# Fitting a minibinder to a mixed oily and polar surface

How does a small protein grip a surface where oily side chains sit among charged ones and exposed backbone? Covering hydrophobic groups is generally favorable, but a polar group stripped of water needs a new partner. That is the problem posed by our target, a DUF2147 domain-containing protein from Acetobacteraceae. None of these binders has been made or tested; their structures and binding effects are all predictions.

Here is the target: MHALTADNFRRATFALFALAAADVSSASAQQEVANATPTAAPLDPGTLGGLWLSEKHDGVFSIRSCGDTICGALVGMQYDGPEIPRGKHGQSECGLTMLTDFRPGDDASGRWEGHILDPDSDKTYDAQIWSPRPNVMKLRGYVGIPLFGQTQTWTRYSGPIGAACKLPENP

And here is our starting minibinder, 73 residues long: QRERSIFYEIFSEERVATIDALQRLGNSDDDDDDELAAAARLRDSRSGRPFFPPEQIRGILAYLRLVRRLRRQ

Predicted complex (target, then binder):
């Protein structure tokens, strides 16, 4: 109610065509804005984009542009039986976004800074990712400062991914 | 179901608790030798390896205390 200013006026202006398309008012603009990713250009993941096999070969992550950040979803998993692995709240891990908000770091290290979700604990931690050479990515997850971190070595994945994100026994 | 999280070696509860203890020691003016010794003995229960070897712990604490001292200036 207090914002009966330019914002309300602009909503009325967009319905200016007097089509009585009040249905096209703020709702349509807000829906389109929510869907239209307002960022002018998506952030390019560069060499970090694509499919990566985790160090123990138990997961494959798909790293991609997520608007003005980079994210990664778990798209392949090692598991037995028919039940898809689930996180703490019963959510499927297949397709779960676990790497979030990655951006190039402020320093010259070539490392990207972001977060890791651990679905077993539902906790989010800090992380760095970088690619020191073709087909290799490093992921350092940490609590507090990177000094407390531990680094995994991931490799480019080009193998199959089965239904329900199931990986072959030897990916 | 998987036996453990893909990130278990990084974010196990045991490892996080060890890091929390080290951060408390680094943010304290008092050395707590019992807490330091306990942190130095913590091991990943599945691998049996220490999360931080004793020489690493001393270096980590020296670093944390140096940073804290510099911030006070």
């Amino acid at each position: 109610m207090h914002a009966l200013t330019a914002d309300n006026f602009r909503r009325a202006t967009f319905a200016l065509f007097a089509l009585a398309a009040a249905d096209v008012s703020s709702a349509s603009a807000q829906q389109e804005v929510a869907n239209a990713t307002p960022t002018a250009a998506p952030l390019d993941p560069g060499t970090l984009g694509g499919l990566w096999l985790s160090e123990k070969h138990d997961g494959v992550f798909s790293i991609r542009s997520c608007g003005d950040t980079i994210c990664g979803a778990l798209v392949g998993m090692q598991y037995d039986g028919p039940e898809i692995p689930r996180g703490k709240h019963g959510q499927s891990e297949c397709g779960l976004t676990m790497l979030t908000d990655f951006r190039p770091g402020d320093d010259a290290s070539g490392r990207w800074e972001g977060h890791i979700l651990d679905p077993d604990s539902d906790k989010t931690y800090d992380a760095q990712i970088w690619s020191p050479r073709p087909n290799v990515m490093k992921l350092r997850g940490y609590v507090g400062i990177p000094l407390f971190g531990q680094t995994q070595t991931w490799t480019r994945y080009s193998g199959p991914i089965g239904a329900a994100c199931k990986l072959p026994e030897n990916p | 179901q998987r036996e453990r999280s893909i990130f278990y070696e990084i974010f196990s509860e045991e490892r996080v608790a060890t890091i929390d203890a080290l951060q408390r020691l680094g943010n304290s003016d008092d050395d707590d030798d019992d807490e330091l010794a306990a942190a130095a003995r913590l091991r990943d229960s599945r691998s049996g390896r220490p999360f931080f070897p004793p020489e690493q712990i001393r270096g980590i604490l020296a670093y944390l205390r140096l940073v804290r001292r510099l911030r006070r200036q």

The binder lays its opening loop across the target's strands, while its first and third helices meet the region around target Leu147 and Phe148. Each trial changes the best binder so far, which we call the parent.

## 1. Phe7 to Lys

We begin in the binder's opening loop, changing Phe7 to Lys. The ring rests against target Phe61, Met98, Ile116, Leu139 and Trp154.

The variant is predicted to bind worse, and we keep the parent. No reliable placement emerges, but a charged amine probably suits this oily pocket poorly.

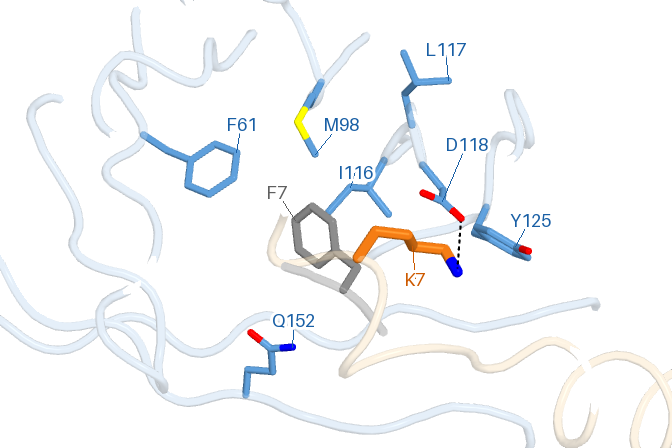
Phe7 to Lys, with the old side chain gray, the new one orange, and target residues including Phe61, Met98 and Ile116 blue. Only one of the repeated predictions is pictured each time, with dashes for its possible hydrogen bonds; the text counts only contacts that most of the models share.

## 2. Phe11 to Asn and Arg15 to Gly

Binder Phe11, in the loop, lies against target Ile116, Tyr125, Gly141, Tyr142 and Val143. Arg15, in the binder's first helix, hydrogen-bonds to the backbone of target Phe148 and Gly149.

With Asn and Gly in their places, the design ranks lower. Its position on the target is uncertain. Lost ring packing, lost hydrogen bonds or a more flexible helix could each contribute.

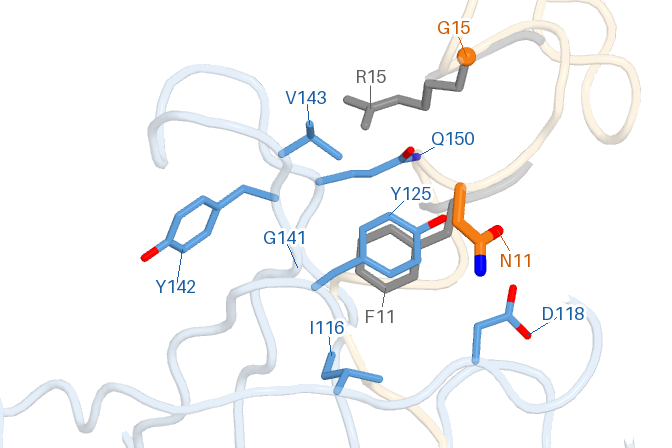
Phe11 to Asn and Arg15 to Gly, overlaid on the parent's pose near target Ile116, Tyr125 and Val143.

## 3. Phe7 to Leu and Phe52 to Asn

Now Leu replaces binder Phe7 in the oily pocket, and Asn replaces Phe52, a binder loop residue touching target Phe148.

Together they are predicted to weaken binding, and the model cannot settle on a bound arrangement. Leucine may fill the pocket less fully than a ring, though the loss of Phe52 could also be responsible.

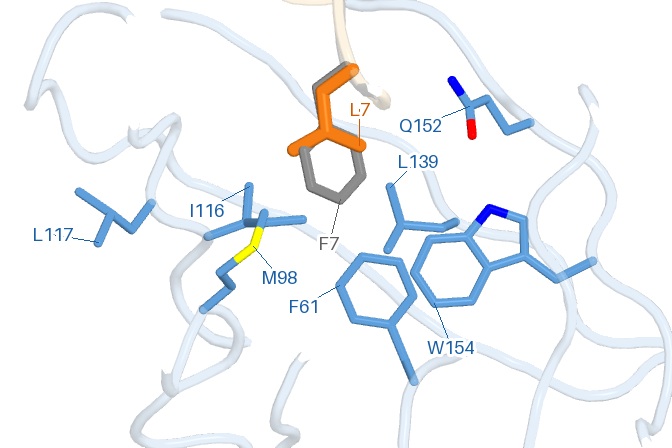
Phe7 to Leu among target Phe61, Met98, Leu139 and Trp154.

## 4. Ile6 to Val and Val16 to Phe

The binder's loop residue Ile6 contacts target Asp58, Phe61 and Leu74. Its Val16, in the first helix, only grazes target Tyr125 and Val143.

This variant is expected to be a weaker binder. We have no dependable new contacts to inspect. The shorter valine might leave a gap, or the added ring might crowd the interface.

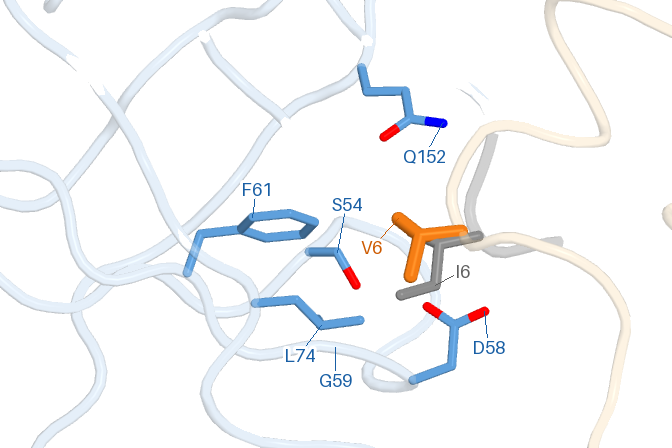
Ile6 to Val beside target Asp58, Phe61 and Leu74.

## 5. Glu9 to Thr

Here we change Glu9, a binder loop residue that forms a salt bridge with target Lys56.

Threonine is predicted to be damaging. Removing a negative charge near that lysine is a plausible cause, although the variant's placement is too uncertain to confirm it.

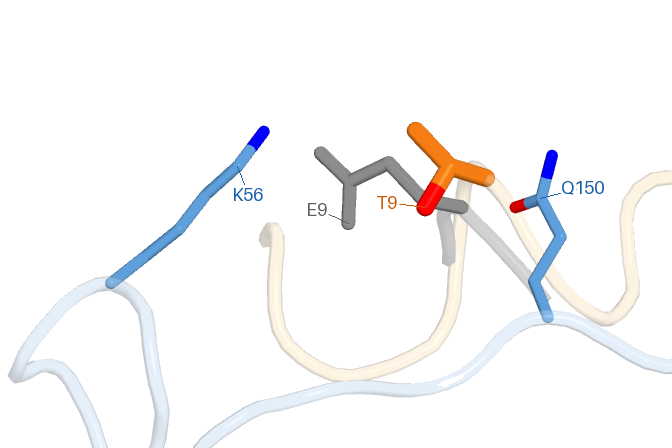
Glu9 to Thr near target Lys56 and Gln150.

## 6. Glu9 to Ile and Leu64 to Phe

The same partner of target Lys56 now becomes Ile. Binder Leu64, which brushes target Ile145 and Phe148 from the third helix, becomes Phe.

The pair ranks lower, again without a trustworthy bound structure. An oily residue may be ill suited to position 9, but we cannot separate that from the extra bulk at position 64.

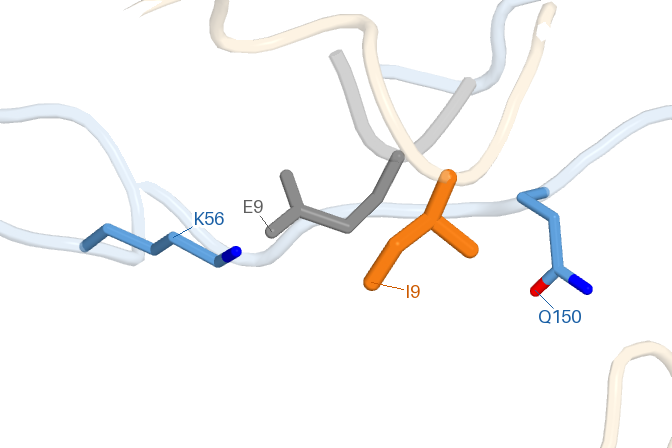
Glu9 to Ile with target Lys56 and Gln150.

## 7. Ile19 to Leu

In the first helix, binder Ile19 sits against target Val143 and Phe148. Leucine is the same size, with different branching.

The change is predicted to be tolerated, with no clear gain, so the parent stays. Leu19 keeps Val143 but loses Phe148, and binder Glu9 loses its salt bridge. Closer packing of binder Val16 against target Tyr125 and Val143 may help compensate.

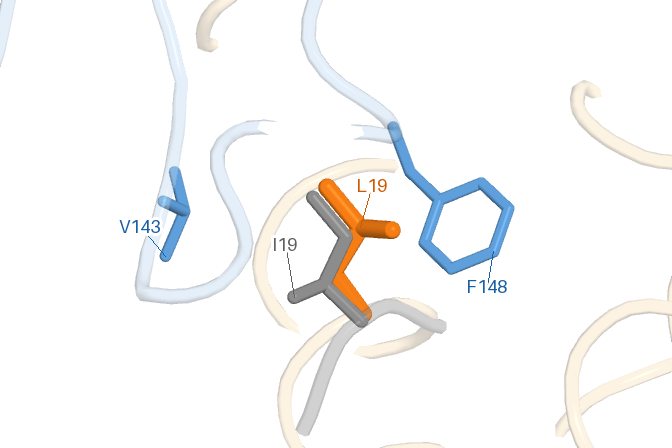
Ile19 to Leu beside target Val143 and Phe148.

## 8. Arg15 to Val and Val16 to Leu

These are neighbors in the binder's first helix. Arg15 bonds to the target backbone at Phe148 and Gly149, while Val16 skims target Tyr125 and Val143.

The design ranks about level with the parent, which we retain. Val15 has no lasting contact, and Leu16 touches the target only lightly. Binder Phe51 now meets target Gln150, perhaps offsetting the missing hydrogen bonds.

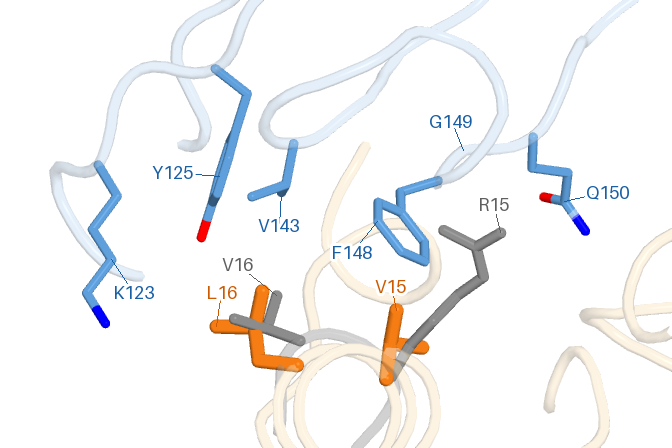
Arg15 to Val and Val16 to Leu near target Tyr125, Val143, Phe148 and Gly149.

## 9. Ser5 to Lys

Back in the loop, binder Ser5 hydrogen-bonds to target Asp118 and, through its backbone, to target Asp120.

Predicted binding is essentially unchanged, and we leave the lysine behind. Lys5 forms a salt bridge with Asp120, but the one between binder Arg2 and target Glu93 disappears. This looks like a roughly even trade of polar contacts.

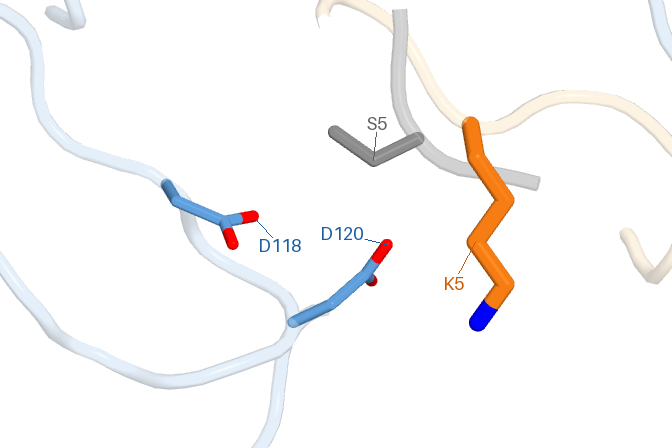
Ser5 to Lys with target Asp118 and Asp120.

## 10. Gly59 to Gln

Binder Gly59 lies in the third helix and has no persistent contact with the target.

Glutamine is predicted to strengthen binding greatly, and this design becomes the parent. Gln59 itself only grazes target Leu147. However, the binder shifts, and its Gln56 now hydrogen-bonds to the backbone of target Leu147 and Gly149, while its Leu22 leaves target Phe148. The benefit seems indirect: glycine favors helices poorly, so replacing it may steady this helix and position Gln56.

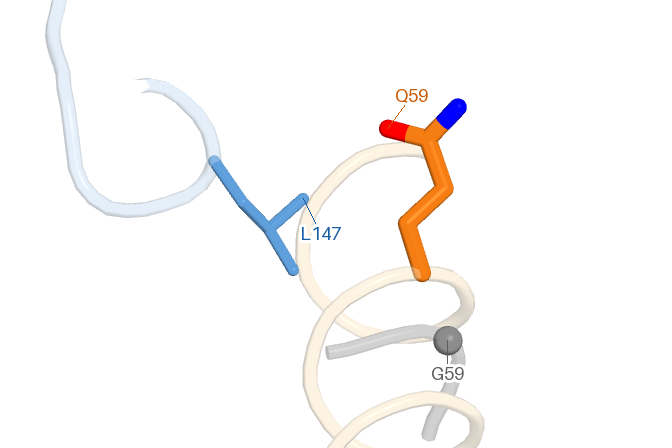
Gly59 to Gln near target Leu147, with the earlier binder overlaid on the new pose.

## 11. Arg15 to His

In this parent, binder Arg15 still reaches the backbone of target Phe148 and Gly149.

With histidine there, the design is predicted to bind far worse. His15 instead touches and hydrogen-bonds to target Gln150, and the binder moves. Since valine is tolerated in trial 8, lost backbone bonds may not be the whole explanation. The shift could matter, or this parent could depend more on arginine.

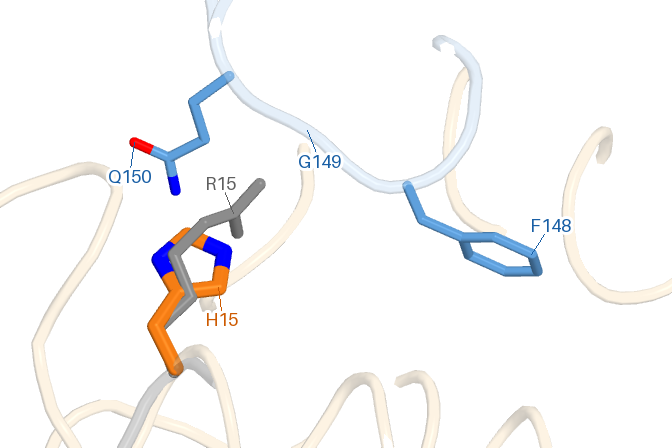
Arg15 to His beside target Phe148, Gly149 and Gln150.

## 12. Glu3 to Pro and Glu9 to Asp

Both changes fall in the binder's opening loop. Glu3 has no regular partner, while Glu9 pairs with target Lys56 and lies near the like charge of target Glu55.

The variant ranks far lower. The binder shifts, Pro3 brushes target Gln78, and Asp9 trades the salt bridge for a hydrogen bond to target Gln152. Proline may constrain the loop awkwardly, but this trial isolates neither change.

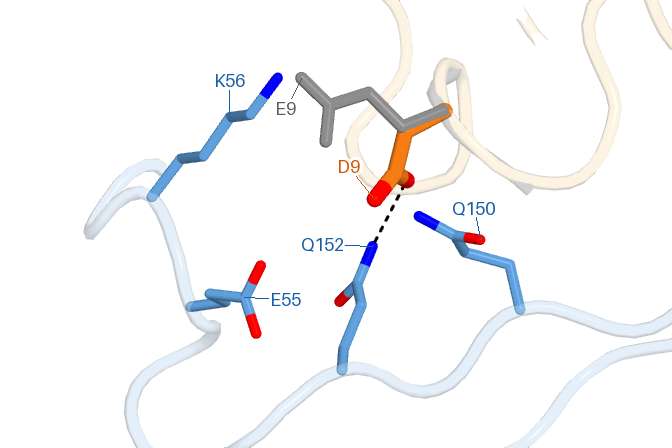
Glu9 to Asp among target Glu55, Lys56 and Gln152.

## 13. Ser28 to Ala

Binder Ser28 sits in a loop and makes no sustained contact with the target.

Alanine leaves the ranking about where it is, so the parent stands. Binder Arg2 gains contact with target Tyr79, but Ala28 remains away from the interface, which probably explains the indifference.

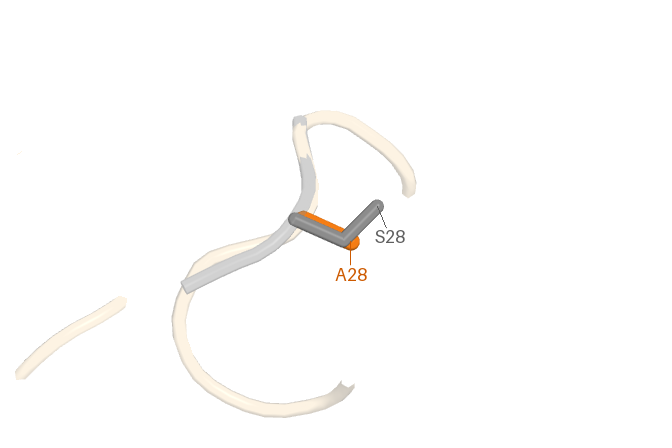
Ser28 to Ala, with no target residue close enough to draw.

## 14. Glu9 to Asp and Ile57 to Arg

We again shorten binder Glu9, near target Lys56 and Glu55. This time we also change binder Ile57, a third-helix residue with no stable target contact.

This combination is predicted to be advantageous, and both changes enter the parent. Asp9 gives up the salt bridge and remains near Glu55, but it hydrogen-bonds to target Gln152, as does the backbone of binder Ile6. Arg57 finds no lasting partner on the target.

Those Gln152 bonds may help, yet they also appear in trial 12, with the opposite outcome. The accompanying change seems to matter, so we credit only the pair.

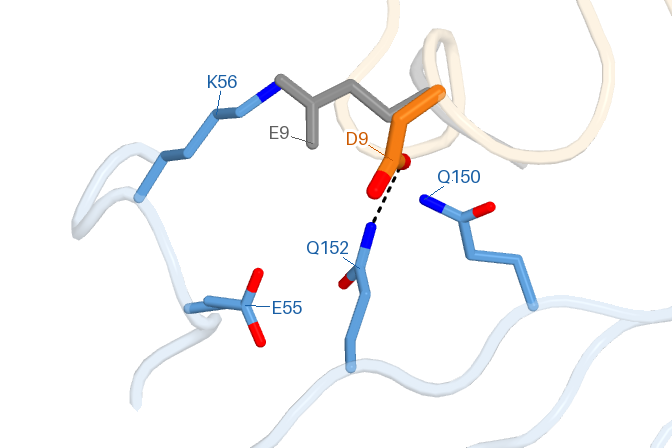
Glu9 to Asp with target Glu55, Lys56, Gln150 and Gln152.

## 15. Phe11 to Met

Binder Phe11 spans target Ile116, Tyr125 and the strand from Gly141 to Val143.

The methionine variant is expected to be a weaker binder. Met11 keeps Ile116 and Tyr125 but loses that strand, and binder Phe7 loses target Phe61. A flexible, oily chain apparently cannot cover what the broad ring does.

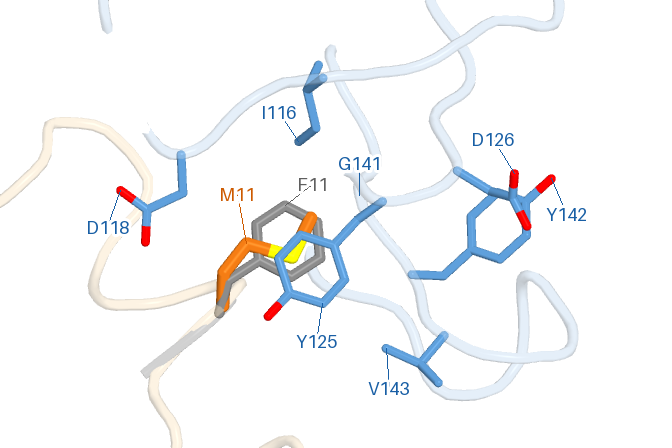
Phe11 to Met against target Ile116, Tyr125, Gly141 and Val143.

## 16. Gly26 to Ala and Arg43 to Lys

Binder Gly26 is in the first helix and binder Arg43 in a loop. Neither consistently touches the target.

The changes are predicted to be tolerated but bring no clear benefit, and we keep the parent. Neither new residue engages the target. Replacing a helical glycine may pay only where it helps position a contact.

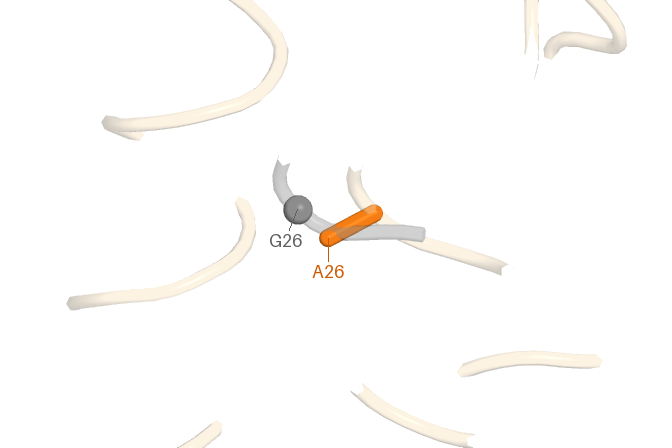
Gly26 to Ala, with no target residue within drawing range.

## 17. Phe7 to Ser

We return to binder Phe7, surrounded by target Phe61, Met98, Ile116, Leu139 and Trp154.

Serine is predicted to weaken binding severely. Ser7 hydrogen-bonds to target Asp118, while binder Ser5 loses its bonds to Asp118 and target Asp120. Other contacts form along the loop, but they probably cannot repay the cost of vacating the pocket.

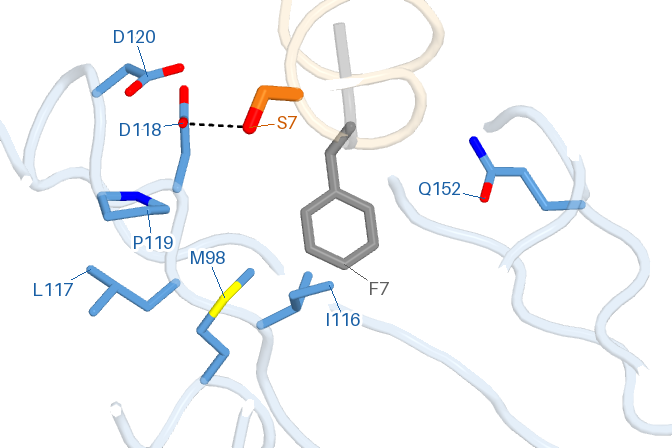
Phe7 to Ser near target Met98, Ile116 and Asp118.

## 18. Ile10 to Leu and Phe11 to Glu

In the loop, binder Ile10 rests on target Gly141, Gln150 and Gln152. Its neighbor Phe11 covers the patch around target Ile116 and Tyr125.

This design ranks far lower, and the parent remains. Leu10 loses Gln152, as does binder Asp9. Glu11 hydrogen-bonds to target Ser121 and Tyr125, but gives up most of the ring's packing and approaches negatively charged target Asp118. Lost packing and repulsion are likely costs, though Leu10 may share the blame.

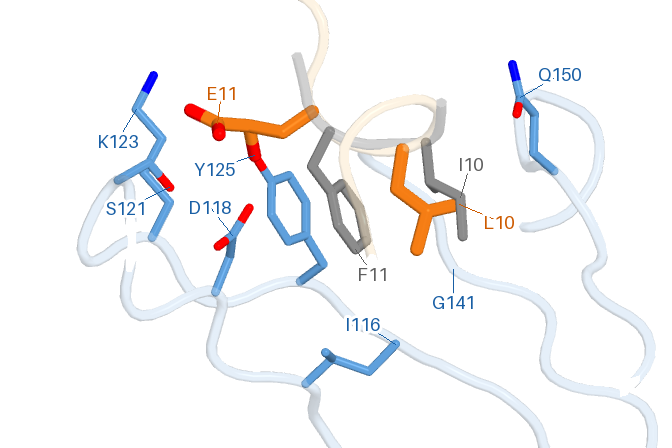
Ile10 to Leu and Phe11 to Glu among target Asp118, Ser121, Tyr125 and Gly141.

## What this target wants from a binder

The best design comes from trial 14. It carries Gly59 to Gln, Glu9 to Asp and Ile57 to Arg, and is predicted to bind far better than the start, with a confidently modelled interface.

Here is its sequence: QRERSIFYDIFSEERVATIDALQRLGNSDDDDDDELAAAARLRDSRSGRPFFPPEQRRQILAYLRLVRRLRRQ

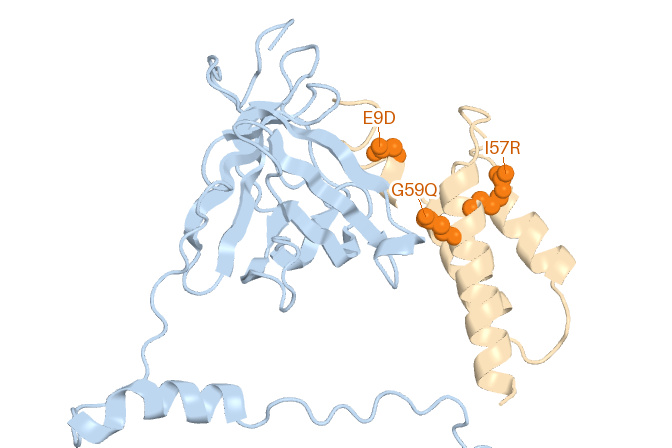
The final complex, with the target pale blue, the binder pale orange, and the changed side chains Asp9, Arg57 and Gln59 as orange spheres.

The predictions favor aromatic rings in the binder's opening loop: Phe7 in the pocket lined by target Phe61, Met98 and Trp154, and Phe11 across target Ile116, Tyr125 and Val143. Binder Ile6 and Ile10 pack alongside them. At the polar edge, the favored designs keep an acidic residue at position 9, while position 5 accepts either Ser or Lys beside target Asp120.

Around target Leu147 and Phe148, the predictions favor hydrophobic cover from binder Ile19, Ile60 and Tyr63, with the long polar side chains of binder Arg15 and Gln56 reaching the target backbone. They also prefer Gln to Gly at binder position 59, possibly for helix support.

What they discourage is replacing either loop ring with a smaller or charged side chain, putting Thr or Ile at position 9, or putting His at position 15. On this surface, new hydrogen bonds look most useful when the aromatic packing stays in place.